# Minibinder design against a Flavobacteriales LysM domain-containing protein

The target was a LysM domain-containing protein from Flavobacteriales.

Target sequence: MSLDTLMVEGPLRFDQIAAVTSLTEAEVAVLNPMYRLRILPGPGERFPVQWPVRGVAEFLAQEEAMRQHLPELTPDIKYEPEPVVYRVRSGDVLGSIAQKHGVRVSQLKAWNDLNTSVIRVGQKLIIHADPNKM

Starting binder: GMSFKELKRKAKKYKDMYEKSPKGMKKFFRKKGLSDDDLEVFMLSVSTFFLLYKKYLKSGGAPKYEKRLNNASNFLEKLIEKVDNA

The predicted pose of the binder on its target:
Amino acid sequence: MSLDTLMVEGPLRFDQIAAVTSLTEAEVAVLNPMYRLRILPGPGERFPVQWPVRGVAEFLAQEEAMRQHLPELTPDIKYEPEPVVYRVRSGDVLGSIAQKHGVRVSQLKAWNDLNTSVIRVGQKLIIHADPNKM
Amino acid sequence: GMSFKELKRKAKKYKDMYEKSPKGMKKFFRKKGLSDDDLEVFMLSVSTFFLLYKKYLKSGGAPKYEKRLNNASNFLEKLIEKVDNA
């Protein structure tokens, strides 16, 4: 099977590629395992995609029509960055930790299954980025 | 690699050859050991190349069409080389 690599602009999902080519989503994924979520994320960036040459020809022929005639191709994917592990220091309180990291105390409690605001020196807290913080 | 002028010339040559006789083009590909599927992919790529070239010119060289034309040109060049050297 002859393969080629094409630089493809995101955002784009593998199921959208499968919809306009003779390839299945699984076939695209097997050839491109680096895209674990089966997406090409974020606008303004281009990604190398490896495909059978027939699939390349089909994508090149259909790319404009796919991008014009489908609903906005922004993936409906909530990408969450890896959480930060914070070690509690002497003098820390949950409120100051939350403020420093731009999150709410209630979020810290939820992520760490805390019923109270009491924390101990050396305790590990999982902190996620607040997707609404800008 | 091929200049864009040479790529366009060869693409036109094969396009005209196919339009004159699709059956003759099939025989030409088969004699070179290429399948009917190879011919389908090849002619789709030729058509895509000329369509994108026309859109590129009509847009006054817009970057999105330049990028798409470059992708299509690089791909078609590889296909033409395969056919020429088969």
């Amino acid at each position: 099977m002859s393969l080629d690599t094409l630089m493809v602009e995101g955002p784009l999902r593998f199921d959208q590629i499968a919809a306009v080519t003779s390839l299945t989503e699984a076939e695209v994924a097997v050839l491109n395992p680096m895209y674990r979520l089966r997406i090409l994320p974020g606008p303004g960036e281009r990604f190398p995609v490896q495909w059978p040459v027939r699939g390349v020809a089909e994508f090149l022929a259909q790319e404009e029509a796919m991008r014009q005639h489908l609903p906005e191709l922004t993936p409906d994917i909530k990408y969450e960055p890896e959480p930060v592990v914070y070690r509690v220091r002497s003098g820390d309180v949950l409120g100051s930790i939350a403020q420093k990291h731009g999150v709410r105390v209630s979020q810290l409690k939820a992520w760490n299954d805390l019923n109270t605001s009491v924390i101990r020196v050396g305790q590990k807290l999982i902190i996620h980025a607040d997707p609404n913080k800008m | 690699g091929m200049s864009f002028k040479e790529l366009k010339r060869k693409a036109k040559k094969y396009k005209d050859m196919y339009e004159k006789s699709p059956k003759g083009m099939k025989k030409f590909f088969r004699k070179k050991g290429l399948s009917d599927d190879d011919l389908e992919v090849f002619m789709l790529s030729v058509s895509t190349f000329f369509l994108l070239y026309k859109k590129y010119l009509k847009s006054g060289g817009a970057p999105k069409y330049e990028k798409r034309l470059n992708n299509a040109s690089n791909f078609l060049e590889k296909l033409i080389e395969k056919v020429d050297n088969a």

All structures here were modelled, and every effect on binding was predicted from them, not measured.

## The central helical face and its rim

The first mutant was L44M/Y65E/F75R. Binder L44 lay against target A57, E58 and A61, Y65 hydrogen-bonded to target E64, and F75 covered target D4, V53, V56, A57 and L60. It ranked far below the starting design, which remained the current lead. No reliable pose emerged, perhaps because arginine brought charge into a largely hydrophobic patch.

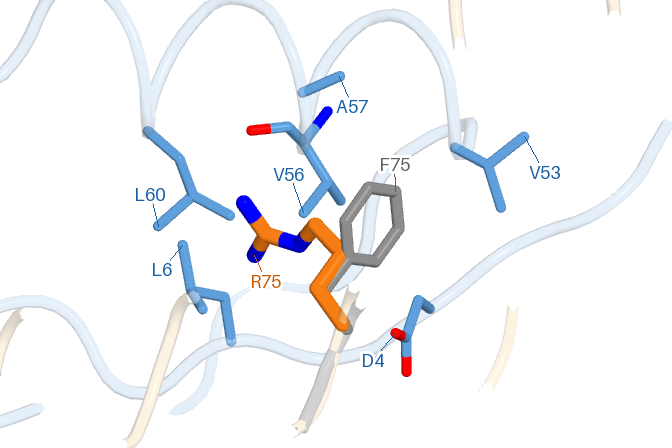
F75R overlaid on the earlier pose near target V53, V56, A57 and L60, with the old side chain gray, the new one orange and target residues blue. Throughout, dashed lines are the polar contacts of just the one model drawn; only those that persist from model to model count as bonds in the text.

In K23E/L51K/N71R, only binder N71 had made lasting contact, touching target L6 and hydrogen-bonding to the M7 backbone. The mutant ranked higher and became the current lead. R71 kept both interactions and added a salt bridge to target E63, the likeliest source of the gain, since E23 and K51 stayed out of contact.

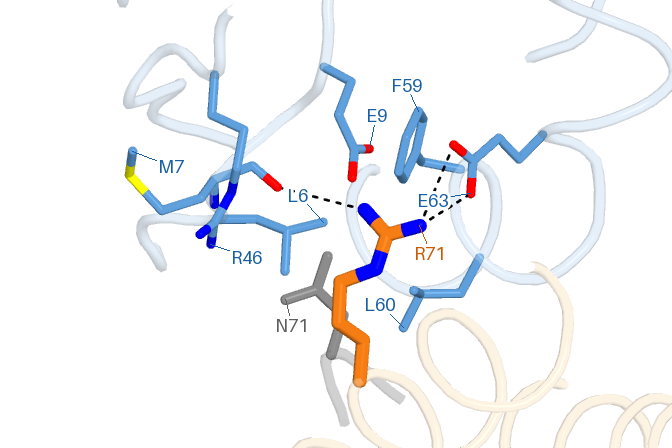
N71R beside target L6, M7 and E63.

L44V/R71S/F75L shortened the binder side chains facing target A57, E58 and A61; L6, M7 and E63; and the V53–L60 patch, respectively. Its rank fell. V44 reached only A57, S71 only L60, and L75 lost V53, so both thinner packing and lost polar bonds may have contributed.

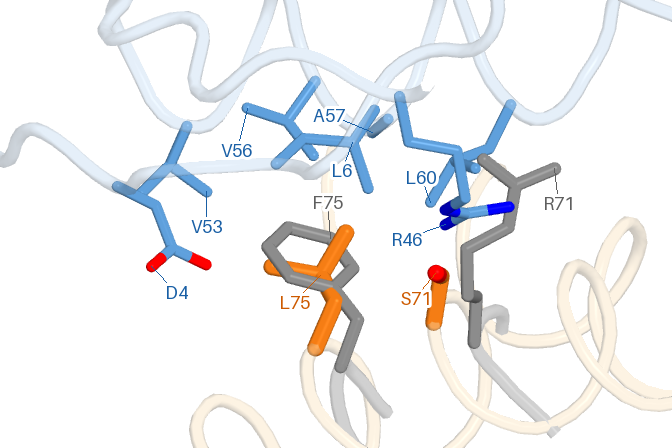
F75L and R71S near target L6, V53, V56 and L60.

## Around target R54 and D4

V41Q/A72I/K78I altered binder V41, which rested on target R54, A72, which grazed L60, and K78, which paired with D4. It ranked much lower than the current lead and could not be placed with confidence. Crowding by isoleucine at 72 was one untested possibility.

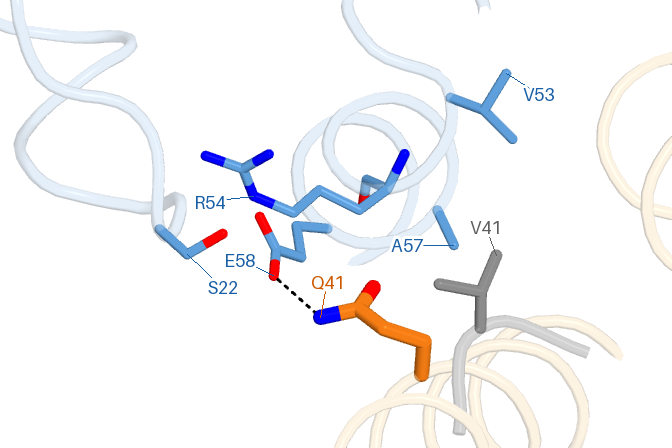
V41Q near target V53, R54 and A57.

Next came D37Q/S45E/F75S. Binder D37 formed a salt bridge with target R54, S45 brushed A57, and F75 filled the hydrophobic patch. The ranking dropped steeply, with no dependable pose. Serine would leave that patch uncovered, although the lost bridge or an acid beside A57 could also have been responsible.

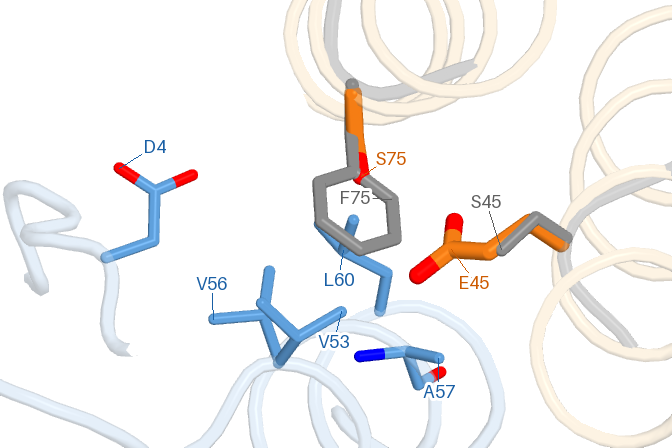
F75S and S45E overlaid on the earlier pose near target V53, A57 and L60.

D37Y/Y65W put aromatics in place of the binder's acid at target R54 and a tyrosine that now only skimmed E64. This pair ranked lower. Y37 leaned on R54 and W65 still hardly met E64, suggesting that ring packing did not make up for the charge pair.

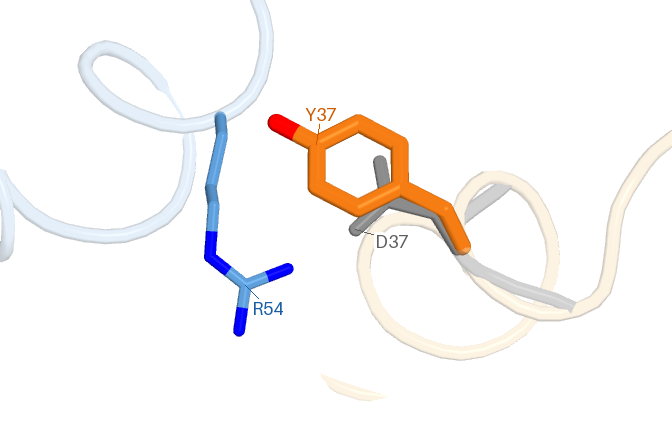
D37Y beside target R54, with the old binder overlaid on the new pose.

V41P/K78N replaced the binder valine against target R54 and the lysine bridging to D4. The rank was essentially unchanged, and the current lead stayed. P41 still contacted R54, while N78 only grazed D4. Binder F75 picked up D4, and R68 lost a bridge to target E63. The K78 bridge therefore looked dispensable here.

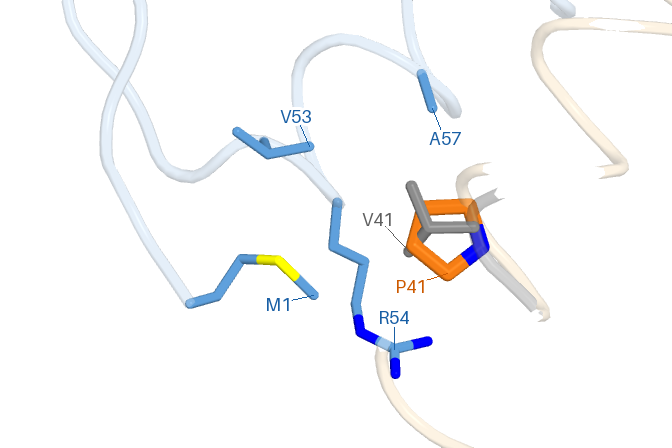
V41P near target V53, R54 and A57.

E40L/R71K changed binder E40, another salt-bridge partner of target R54, and the arginine spanning L6, M7 and E63. It came in lower. L40 made no lasting contact, binder D37 also lost R54, and K71 touched only L60. Positive charge alone was apparently not enough at 71, though the losses at R54 confounded the comparison.

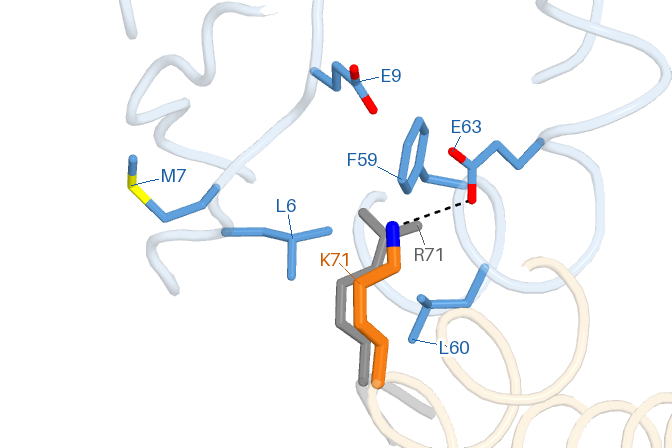
R71K near target L6, M7, L60 and E63.

In V41N/R68Y/A72F, binder V41 had touched target R54, R68 had bridged to E63 and E64 close to positive R67, and A72 had brushed L60. The mutant ranked below the current lead. It docked differently, with N41 out of contact, Y68 hydrogen-bonded to target D4 and lying on V56 and L60, and F72 against R54 and A57. The new rings may not have fitted the original arrangement.

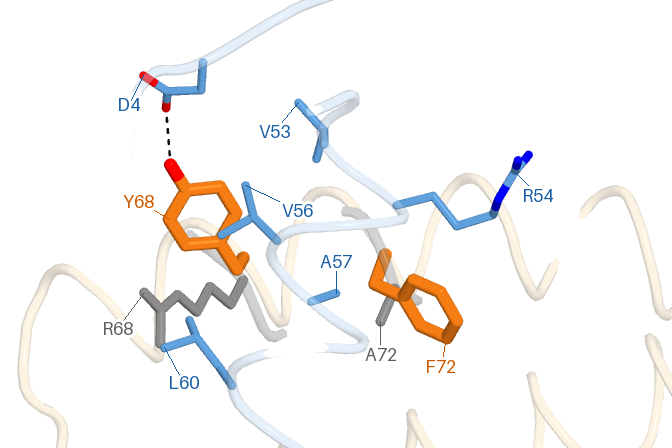
R68Y and A72F near target D4, R54, V56 and L60, with the old binder overlaid on the new pose.

M17E/E19K/L44I combined two non-contacting binder positions with the leucine against target A57, E58 and A61. It ranked level with the current lead and was not kept. E17 and K19 stayed clear, and I44 touched only A57, so narrower hydrophobic contact at 44 seemed tolerable.

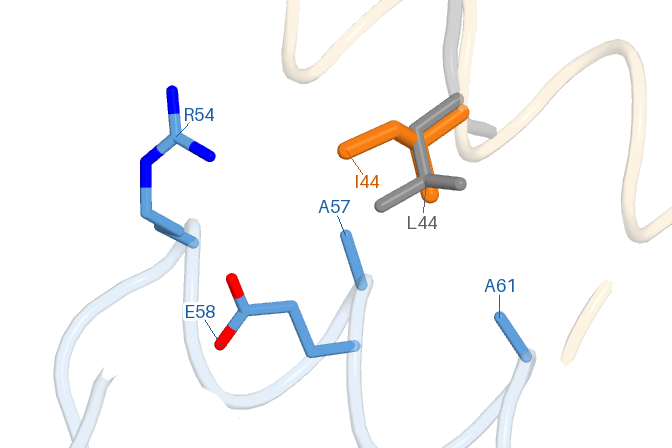
L44I near target A57, E58 and A61.

## Binder helix 4 and the target strands

L44I/T48E/R71Q repeated the isoleucine while replacing binder T48, which sat on target L60 and A61, and R71, which held L6, M7 and E63. It ranked far lower, and its pose was uncertain. Since I44 had been tolerated, suspicion fell on an acid against nonpolar residues and on the loss of arginine.

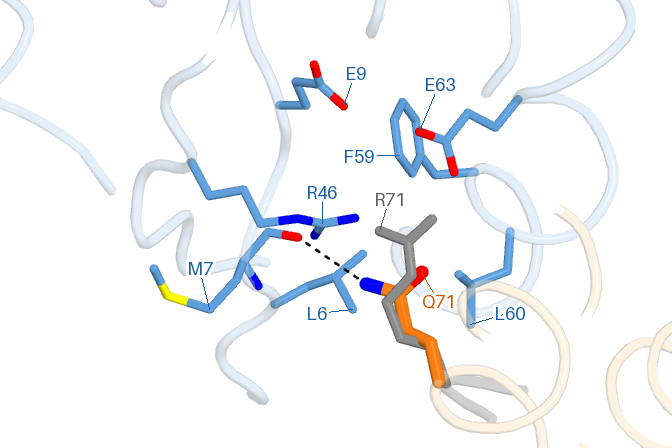
R71Q near target L6, M7 and E63.

R71Y/K78H exchanged the binder residues bridging to target E63 and D4. The result was a lower rank. Y71 kept L6 and hydrogen-bonded to target R46 but lost M7 and E63, while H78 disengaged. Position 71 was the likelier cause, as giving up the D4 bridge had earlier cost little.

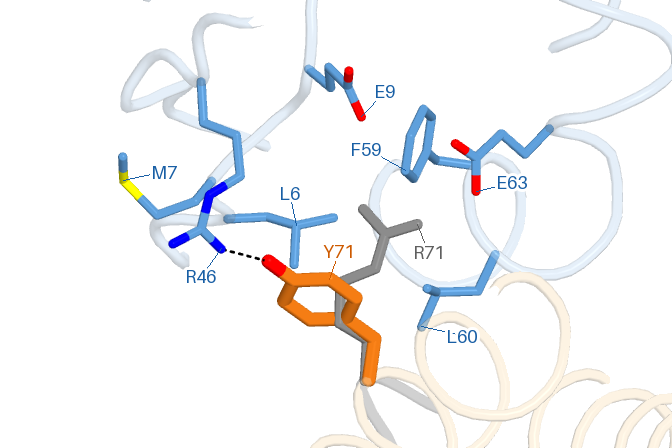
R71Y near target L6, M7, R46 and E63.

D37E/R68H/F75L changed the binder's acid at target R54, its arginine at E63 and E64, and its ring on the hydrophobic patch. This mutant also ranked lower. E37 kept its bridge, but H68 only grazed E63, L75 again missed V53, and binder R71 lost its bond to target M7. The helix 4 replacements were the more plausible culprits.

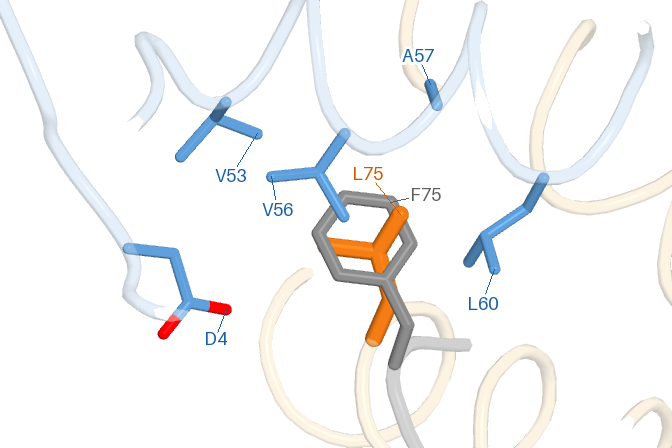
F75L near target V53, V56, A57 and L60.

D37E/L52I/K67F paired the same replacement opposite target R54 with changes at binder L52 and K67, which had only brushed L60 and E9, respectively. It ranked far higher and took over as the current lead. F67 settled against target M7, E9 and R46, and binder R68 gained a bridge to E9. E37 both bridged to R54 and lay against it, while I52 remained peripheral. The ring's new contact with the strands probably mattered most, although it was never tested alone.

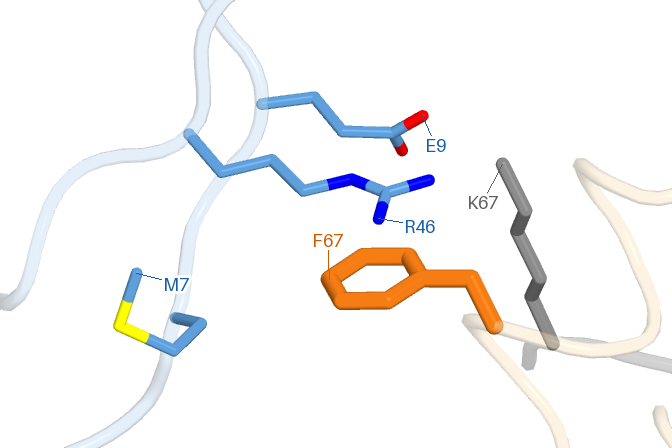
K67F beside target M7, E9 and R46.

## Along binder helix 3

L44A/S45P/K78F replaced binder L44, against target A57, E58 and A61, S45, just reaching A57, and K78, paired with D4. The rank plunged, and no trustworthy pose was found. Alanine would strip out packing, and proline might have distorted the helix here despite being tolerated at 41.

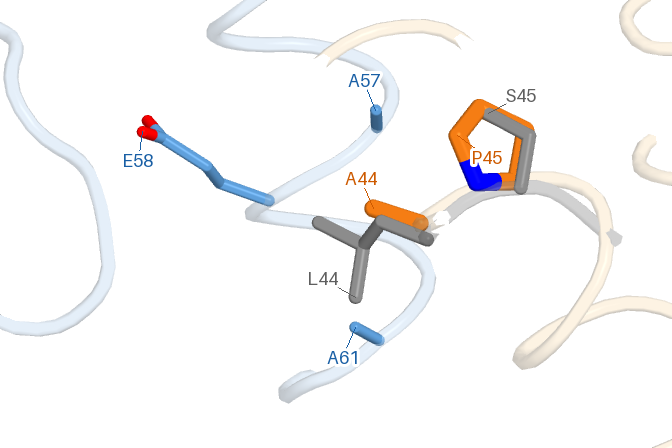
L44A and S45P overlaid on the earlier pose near target A57, E58 and A61.

E37M/V41N/L79V changed binder E37 and V41, both on target R54, and L79, at the edge of V53. It ranked far beneath the current lead. N41 still touched R54, but M37 and V79 made no lasting contact. Loss of the salt bridge was the likeliest reason, consistent with the other neutral replacements at 37.

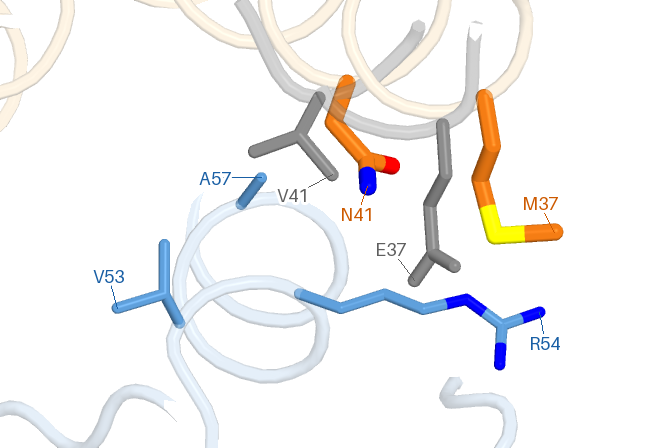
V41N and E37M near target V53, R54 and A57.

S45A/K55D replaced binder S45, lightly touching target A57, and K55, which lay against E64 in a salt bridge. The mutant ranked higher and became the current lead. A45 had no lasting contact, D55 sat near the similarly charged E64, and binder Y65 lost a hydrogen bond to E64. These contacts did not explain the gain, though alanine may have stabilized the helix.

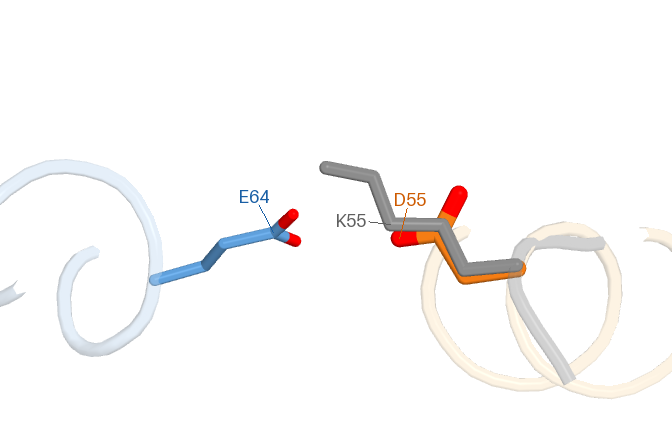
K55D beside target E64.

## The resulting design

The best design carried K23E/D37E/S45A/L51K/L52I/K55D/K67F/N71R. It ranked far higher than the start, with a confidently predicted interface.

Final binder: GMSFKELKRKAKKYKDMYEKSPEGMKKFFRKKGLSDEDLEVFMLAVSTFFKIYKDYLKSGGAPKYEFRLNRASNFLEKLIEKVDNA

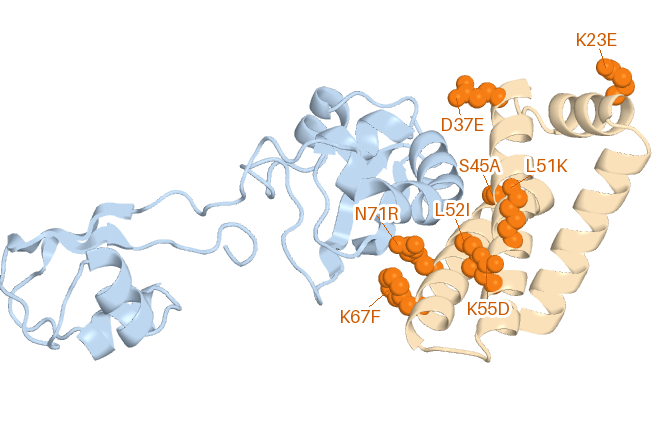
The whole final complex, with the target pale blue, the binder pale orange and side chains that differ from the start as orange spheres.

## What the target wanted

The predictions favored a hydrophobic center: binder F75 over target V53, V56, A57 and L60, a sizeable aliphatic residue at 44 against A57, and T48 against L60 and A61. Around it, they favored an acid at binder 37 for target R54, arginine at 71 for L6, the M7 backbone and E63, phenylalanine at 67 for M7, E9 and R46, and arginine at 68 for nearby glutamates. The salt bridges from binder 55 and 78 appeared optional.

Lower-ranking mutants suggested avoiding charge at binder 45, 48 or 75, smaller residues at 75, neutral residues at 37, bulk at 72, proline at 45 and any tested substitute for R71. Every mutant combined replacements, so these single-position preferences remained inferences.